Nanobody design against a cyanobacterial RNA-binding S4 domain protein

Target, an RNA-binding S4 domain-containing protein from Cyanophyceae: MTPQDNSEKILPKTVPDTSQDSSIKLDQFLKWAGAVQTGGEAKLLIQSGEVKVNGKMETRRGRKLLEGDRISVMGERFIVKLAELKSET

Starting nanobody, numbered sequentially along the chain: QVQLVESGGGLVQAGGSLRLSCAASRSDITFELMGWYRQAPGKQRELVADIERDGNTLYADSVKGRFTIARDNAKNTAYLQMNSLKPEDTAVYYCNAVPSYPFSRSLWGQGTQVTVSS

In silico complex, binder last:
Amino acid sequence: MTPQDNSEKILPKTVPDTSQDSSIKLDQFLKWAGAVQTGGEAKLLIQSGEVKVNGKMETRRGRKLLEGDRISVMGERFIVKLAELKSET
Amino acid sequence: QVQLVESGGGLVQAGGSLRLSCAASRSDITFELMGWYRQAPGKQRELVADIERDGNTLYADSVKGRFTIARDNAKNTAYLQMNSLKPEDTAVYYCNAVPSYPFSRSLWGQGTQVTVSS
Repeated sequence: MTPQDNSEKILPKTVPDTSQDSSIKLDQFLKWAGAVQTGGEAKLLIQSGEVKVNGKMETRRGRKLLEGDRISVMGERFIVKLAELKSET
Repeated sequence: QVQLVESGGGLVQAGGSLRLSCAASRSDITFELMGWYRQAPGKQRELVADIERDGNTLYADSVKGRFTIARDNAKNTAYLQMNSLKPEDTAVYYCNAVPSYPFSRSLWGQGTQVTVSS
């Protein structure tokens, strides 16, 4: 636990997943980013070959995404910024 | 309300150079990612290069060592220096920019033609 708001080095008291790695799966990311509404939509879109990661087609819905990964789908682009995955936004 | 204005395309002989620019119409919007795609006739649009706000770059294998991307964050402008151009680099080049937090739809420029003659 790191102190956040009451010192010179304030970090958020709540971290979304303190014991987990800094990744998110592709299907979860597409849903979180609003590119799809459901996991089923994400699965269909990914498995049909409509999604690229870092410029290359990706058909595995469980692909782990890392900080800075570039996602493109249906003319839209996203970049993975793991700090932006916090629920407060 | 924000548009990407592309410039710098044209006709050049193989081995030549061109510099593309892409400027956002507003300076008060921060872009996390700016870059270029290209599309040749009959082909899918493909990533050429992009650059994060902090300077991290990604290049397509086909352009590594020949193309250099840079950005001026104060002007909300990206630049693509294209050296050692080949006929296969002929395409419409589209600027793309991804706004910073929260995730927003990316923006596309209208494209600029680059033609490399042999």

All structures and binding effects here were predicted from computer models of the complex, and none was measured.

When Arg105His was introduced into the nanobody's CDR3, the predicted complex was tighter. Arginine had only rested against the target's Glu76, whereas histidine formed a hydrogen bond with it, perhaps because the shorter side chain held its donor in a better position. This variant became the best design so far.

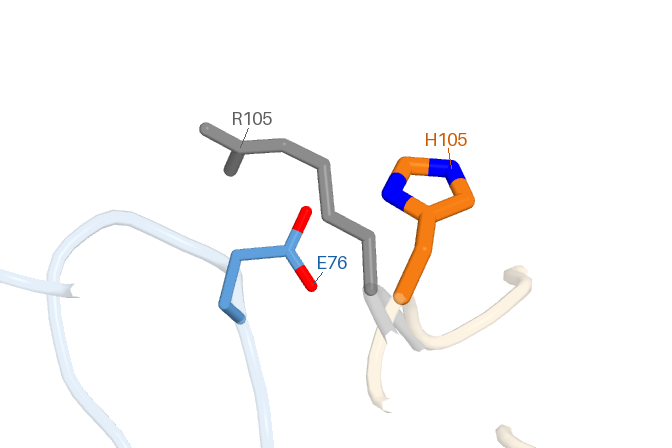
Arg105His beside the target's Glu76, with the old side chain in gray, the new one in orange and target residues in blue. Each close-up shows one of several predicted models, with close polar atoms joined by dashes; only those that persist from model to model count as bonds in the text.

Introducing Asn96Gln, also in CDR3, brought a large decline in predicted binding. Asparagine had hydrogen-bonded to the target's Arg77, while glutamine, one methylene longer, merely lay against it. The binder's Ser106 also lost a hydrogen bond to the target's Glu76 and its packing on Arg77, suggesting that the extra length disturbed the loop. Asn96 was retained.

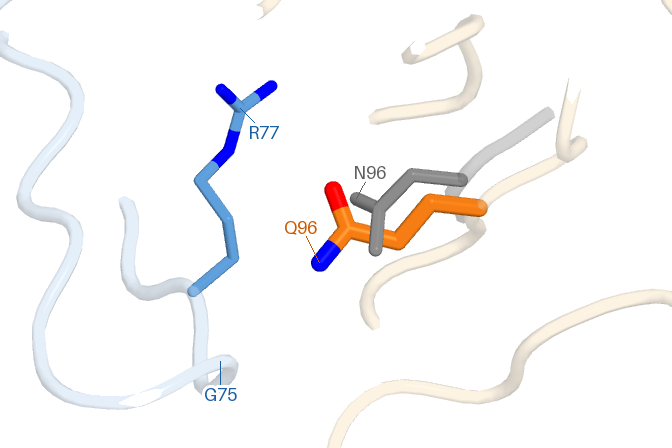
Asn96Gln with the target's Gly75 and Arg77.

Against the best design so far, Pro102Arg in CDR3 was predicted to be about equivalent. Proline had made no consistent contact. Arginine packed on the target's Trp32, hydrogen-bonded to its backbone and formed a salt bridge with the target's Glu88. The binder's Glu32 and Tyr101 each lost a packing contact, which may have offset these gains, and the substitution was not adopted.

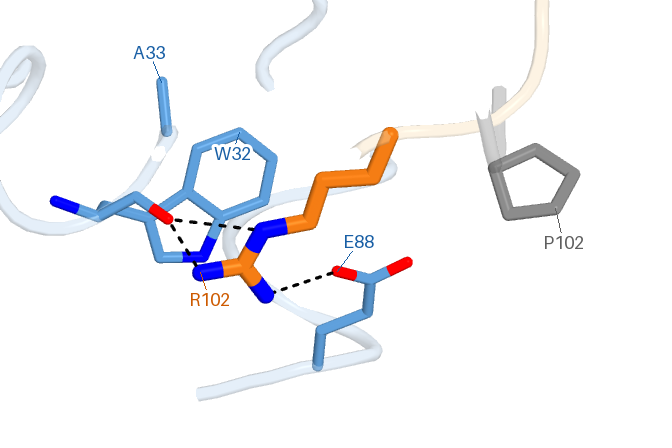
Pro102Arg with the target's Trp32, Ala33 and Glu88.

The CDR3 pair Asn96Gln and Ser104Ile was predicted to make a far worse binder. Position 104 only grazed the target with either side chain. Gln96 kept the hydrogen bond to the target's Arg77 this time, so losing that bond could not be the whole explanation for glutamine's poor showing. As before, the binder's Ser106 stopped packing on Arg77. Both substitutions were dropped.

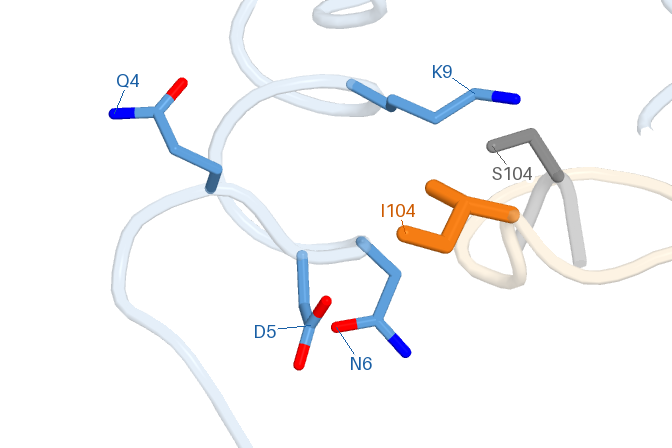
Ser104Ile with the target's Gln4, Asp5, Asn6 and Lys9, the old binder superimposed on the new pose.

When Leu33Glu was introduced into CDR1, the predicted complex was much weaker. Leucine had packed against the target's Arg70, Arg77 and Ile79, and the variant could not be placed on the target with confidence. Although glutamate might seem to suit two arginines, this spot probably favored a nonpolar group against their aliphatic stems and the isoleucine. Leu33 stayed.

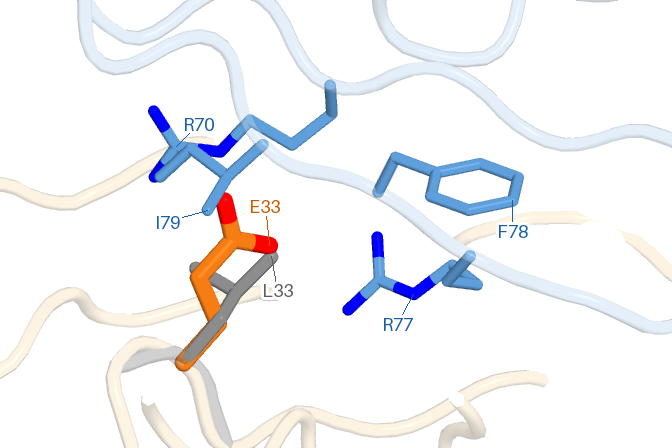
Leu33Glu with the target's Arg70, Arg77, Phe78 and Ile79, the variant superimposed on the earlier design's pose.

Introducing Leu58Val in CDR2 with Asn96Val in CDR3 produced a steep fall in predicted binding. Leu58 had packed on the target's Asn54 and Arg70, but valine only brushed Arg70. Val96 touched the target's Arg77 without a polar group to hydrogen-bond to it, and the binder's Glu32 lost its salt bridge to the target's Lys81. The pair was discarded, and this variant alone could not apportion the loss.

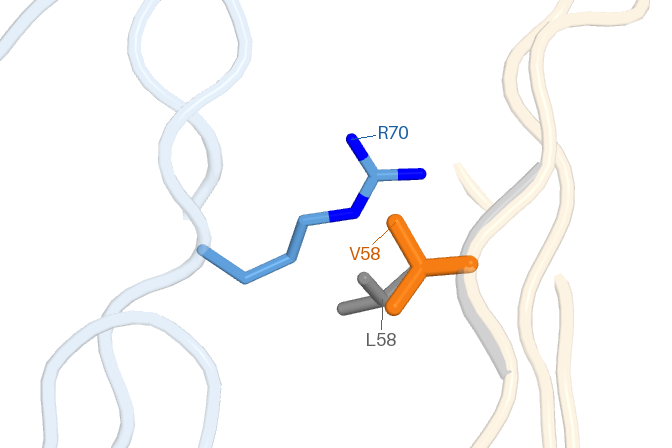
Leu58Val with the target's Arg70, the old binder superimposed on the new pose.

Compared with the best design so far, Glu52Leu in CDR2 with Ser106Thr in CDR3 was stronger in the predictions. Leu52 gave up salt bridges to the target's Arg70 and Lys81 but kept the packing on Arg70 and Ile79, a surface that plausibly suited a nonpolar residue. Thr106 preserved serine's hydrogen bonds to the target's Glu76 and the Arg77 backbone, and with its extra methyl group it packed on Glu76. Elsewhere, the binder's Asn56 gained a hydrogen bond to Arg70, and its Asp61 a salt bridge to the target's Lys56. Neither substitution could be credited separately, and both were carried forward.

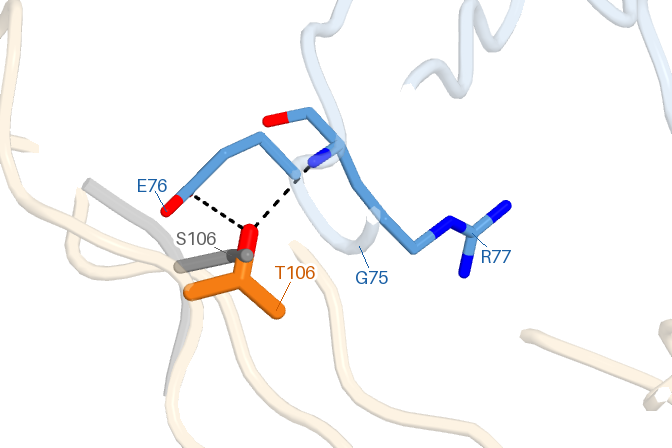
Ser106Thr with the target's Gly75, Glu76 and Arg77.

Asp50Lys in CDR2 with His105Lys in CDR3 gave a far poorer predicted binder, with no reliable pose. Asp50 had formed salt bridges with the target's Arg70 and Arg77, so lysine there would be expected to repel both. However, histidine, with its hydrogen bond to the target's Glu76, was replaced at the same time and may have mattered too. Neither lysine was kept.

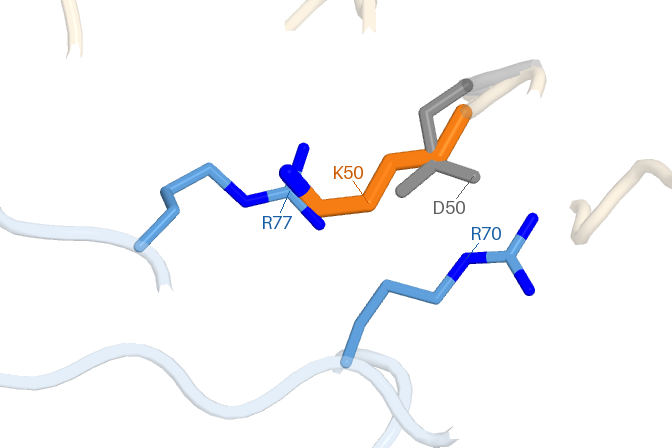
Asp50Lys with the target's Arg70 and Arg77, the variant superimposed on the earlier design's pose.

When Asp50Gln and Thr106Ser were introduced together, the predicted complex was much weaker, and its arrangement was again uncertain. Neutral glutamine could not replace aspartate's salt bridges to the target's Arg70 and Arg77. Since serine at 106 had supported a defined pose earlier, the missing charge seemed the likelier cause, though it was not isolated. The pair was set aside.

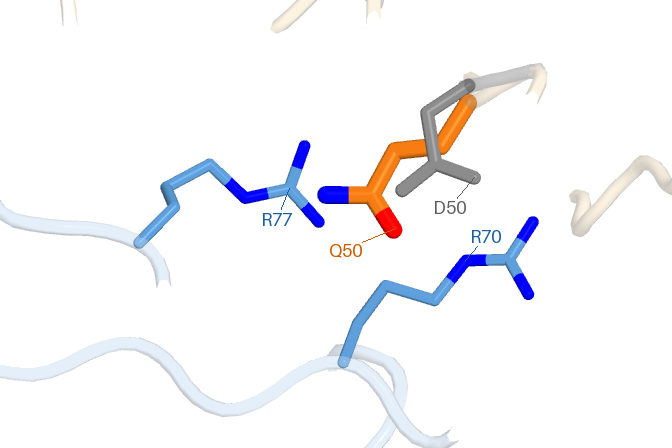
Asp50Gln with the target's Arg70 and Arg77, the variant superimposed on the earlier design's pose.

Introducing Leu58Val alone caused no real shift in predicted binding. Valine packed on the target's Asn54 and Arg70 as leucine had, so a smaller hydrophobic side chain seemed sufficient. This pointed toward Asn96Val as the problem in the earlier pair, although the surrounding design had since changed. Leu58 remained.

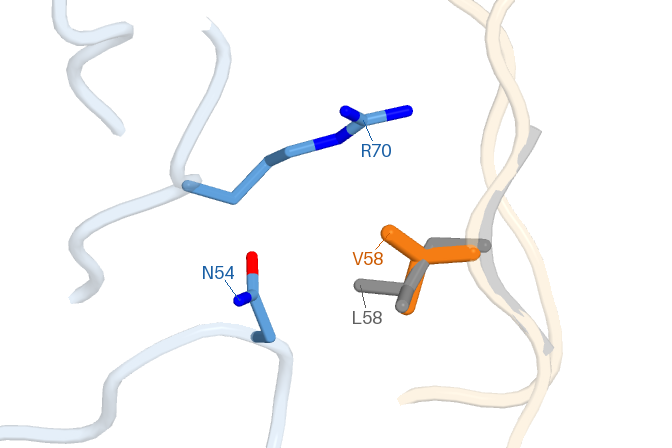
Leu58Val with the target's Asn54 and Arg70, the old binder superimposed on the new pose.

Against the best design so far, His105Phe was predicted to be weaker. Histidine had both packed on and hydrogen-bonded to the target's Glu76, while phenylalanine, whose ring has no donor, made only glancing contact with that residue and the target's Lys9. The binder's Thr106 also lost its backbone hydrogen bond to Glu76. A ring alone was apparently not enough, and His105 was retained.

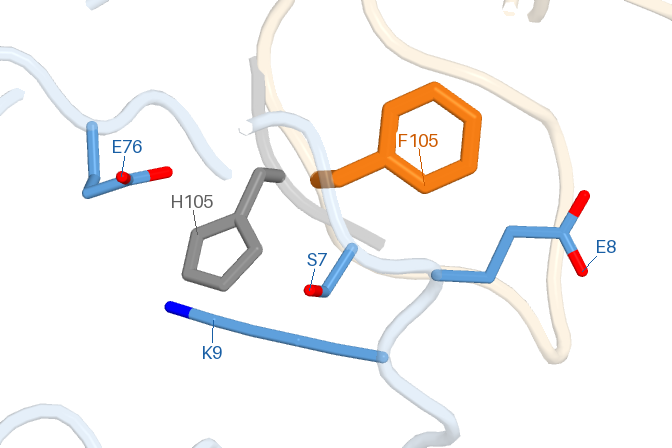
His105Phe with the target's Ser7, Glu8, Lys9 and Glu76, the old binder superimposed on the new pose.

Pro102Arg, tried again in the design now carrying Leu52 and Thr106, gave a better predicted binder. Where proline had no lasting contact, arginine again packed on the target's Trp32 and hydrogen-bonded to its backbone. The Glu88 salt bridge was absent, but no contacts were lost elsewhere, which may explain the difference from the earlier attempt. This variant became the best design so far.

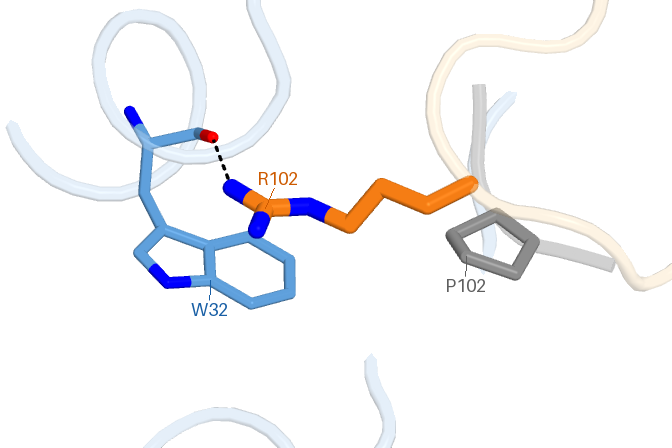
Pro102Arg with the target's Trp32.

When Arg102Ile was introduced, the predicted complex was weaker. Isoleucine still packed on the target's Trp32 but could not donate a hydrogen bond to its backbone, suggesting that arginine's polar tip contributed something beyond packing. Arg102 was kept.

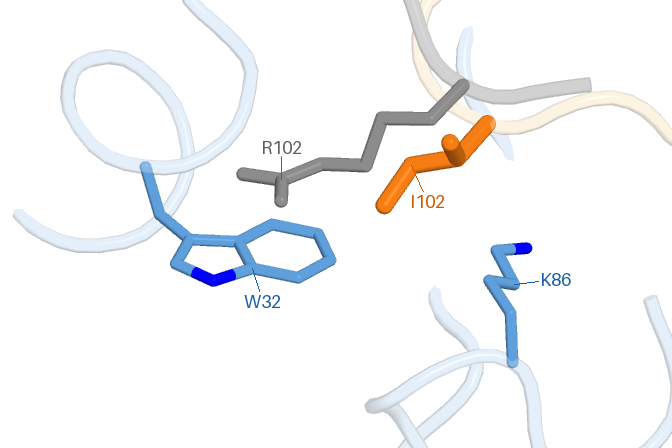
Arg102Ile with the target's Trp32 and Lys86.

Introducing His105Arg and Thr106Ser, which restored both starting residues, led to a large drop in predicted binding. Arg105 formed a salt bridge with the target's Glu76, but Ser106 lacked threonine's hydrogen bonds and packing at Glu76 and Arg77 and barely reached the target. The binder's Arg102 also lost its hydrogen bond to the target's Trp32. One salt bridge apparently could not compensate for a loosened CDR3, and both reversions were rejected.

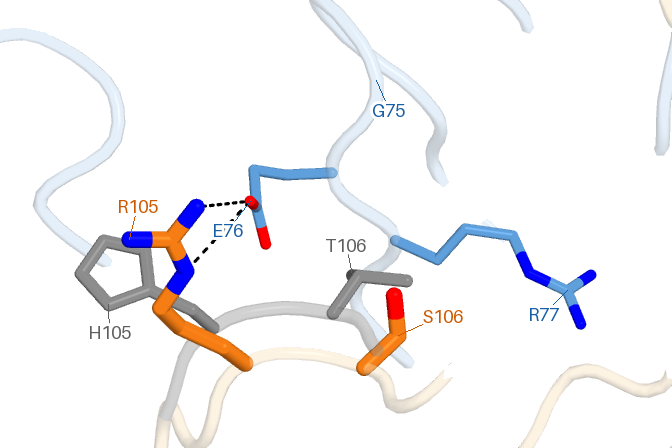
His105Arg and Thr106Ser with the target's Gly75, Glu76 and Arg77.

Relative to the best design so far, Leu52Trp was far weaker in the predictions. Leucine had fitted against the target's Arg70 and Ile79, whereas the tryptophan variant found no convincing placement. The indole ring was probably too bulky for a site that had accommodated glutamate and leucine. Leu52 stayed.

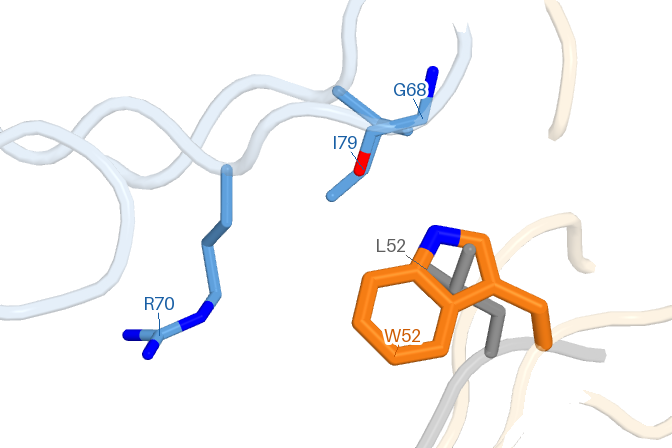
Leu52Trp with the target's Gly68, Arg70 and Ile79.

Arg102Tyr was predicted to make a worse binder. Tyrosine might have stacked on the target's Trp32, but it held no consistent contact, losing both the packing and the backbone hydrogen bond. Arginine's flexible chain may have reached the site more easily than a rigid ring, and it remained in the design.

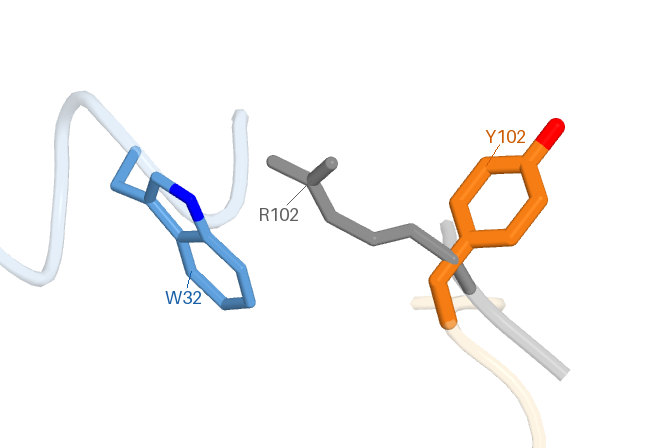
Arg102Tyr with the target's Trp32.

When Leu33Gly in CDR1 and Thr57Glu in CDR2 were introduced together, the predicted complex was weaker. Glycine, having no side chain, gave up leucine's packing on the target's Arg70, Arg77 and Ile79, and the binder's framework Tyr37 lost a hydrogen bond to Arg77. Position 57 only skimmed Arg70 either way, so the lost leucine was the more plausible cause, though untested alone. Neither substitution was adopted.

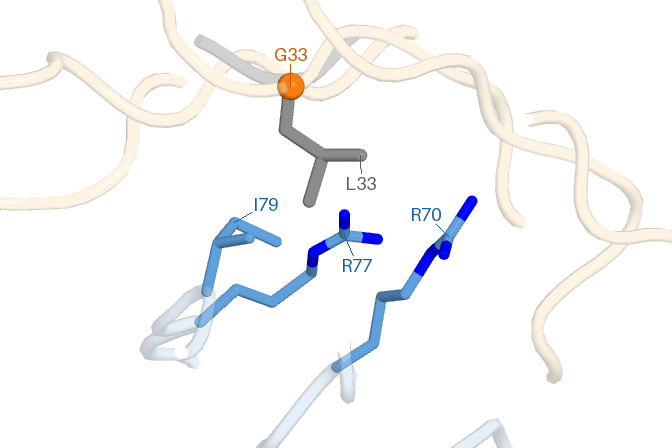
Leu33Gly with the target's Arg70, Arg77 and Ile79.

Introducing Glu32Ile in CDR1 left predicted binding about the same. Glutamate had packed on the target's Ile79 and Lys81 and formed a salt bridge with the lysine, while isoleucine scarcely touched Ile79. The contacts did not explain why this cost so little, although solvent-exposed salt bridges often contribute weakly. Glu32 was retained.

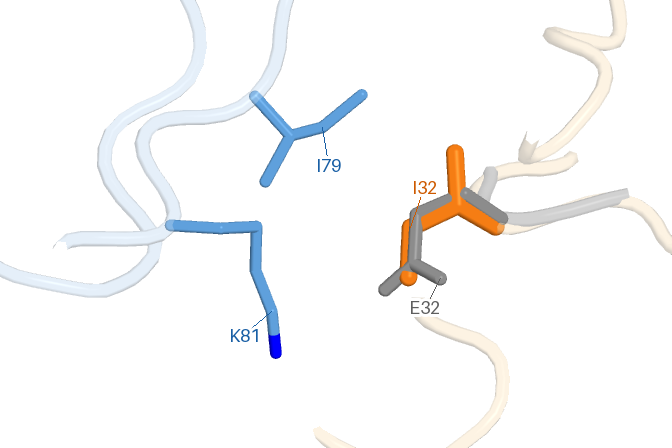
Glu32Ile with the target's Ile79 and Lys81.

Against the best design so far, Glu32Asp was about equivalent in predicted binding. The shorter aspartate kept the salt bridge to the target's Lys81 but lost the packing on Ile79 and Lys81. Together with the isoleucine variant, this suggested a tolerant position, and the design was left unchanged.

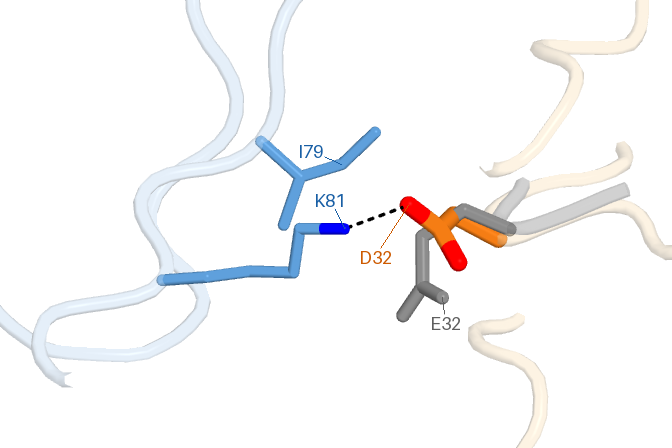
Glu32Asp with the target's Ile79 and Lys81.

The best design overall carried Glu52Leu, Pro102Arg, Arg105His and Ser106Thr. It was predicted to bind far better than the starting nanobody, and its interface was modelled with confidence.

Final sequence: QVQLVESGGGLVQAGGSLRLSCAASRSDITFELMGWYRQAPGKQRELVADILRDGNTLYADSVKGRFTIARDNAKNTAYLQMNSLKPEDTAVYYCNAVPSYRFSHTLWGQGTQVTVSS

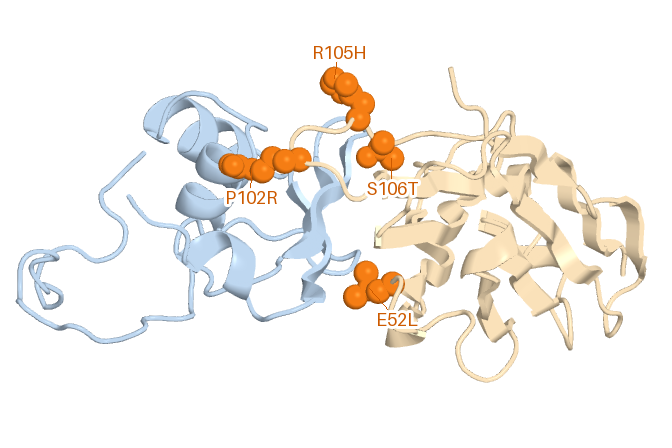
The whole final complex, with the target in pale blue, the binder in pale orange and the side chains that differ from the start as orange spheres.

The predictions favored a binder built around the target's Arg70, Glu76, Arg77 and Ile79. On the nanobody, that meant a negative charge at position 50 to pair with both arginines, medium-sized aliphatic residues at 33 and 52 to cover Arg70 and Ile79, and a short polar asparagine at 96 facing Arg77. In CDR3, they favored histidine at 105 and threonine at 106 for hydrogen bonds along the target's strand at Glu76 and Arg77. With those and Leu52 in place, arginine at 102 added packing and a backbone hydrogen bond at the target's Trp32. Binder position 32 tolerated aspartate or isoleucine, and 58 tolerated valine.

The predictions disfavored glutamate at binder position 33, glutamine at 96, tryptophan at 52, isoleucine or tyrosine at 102 and phenylalanine at 105. On the evidence of paired substitutions only, they also argued against removing the charge at 50, using glycine at 33 or placing valine at 96. Although the target's surface here was rich in arginine, the models favored one well-placed acid flanked by close nonpolar packing over simply adding salt bridges.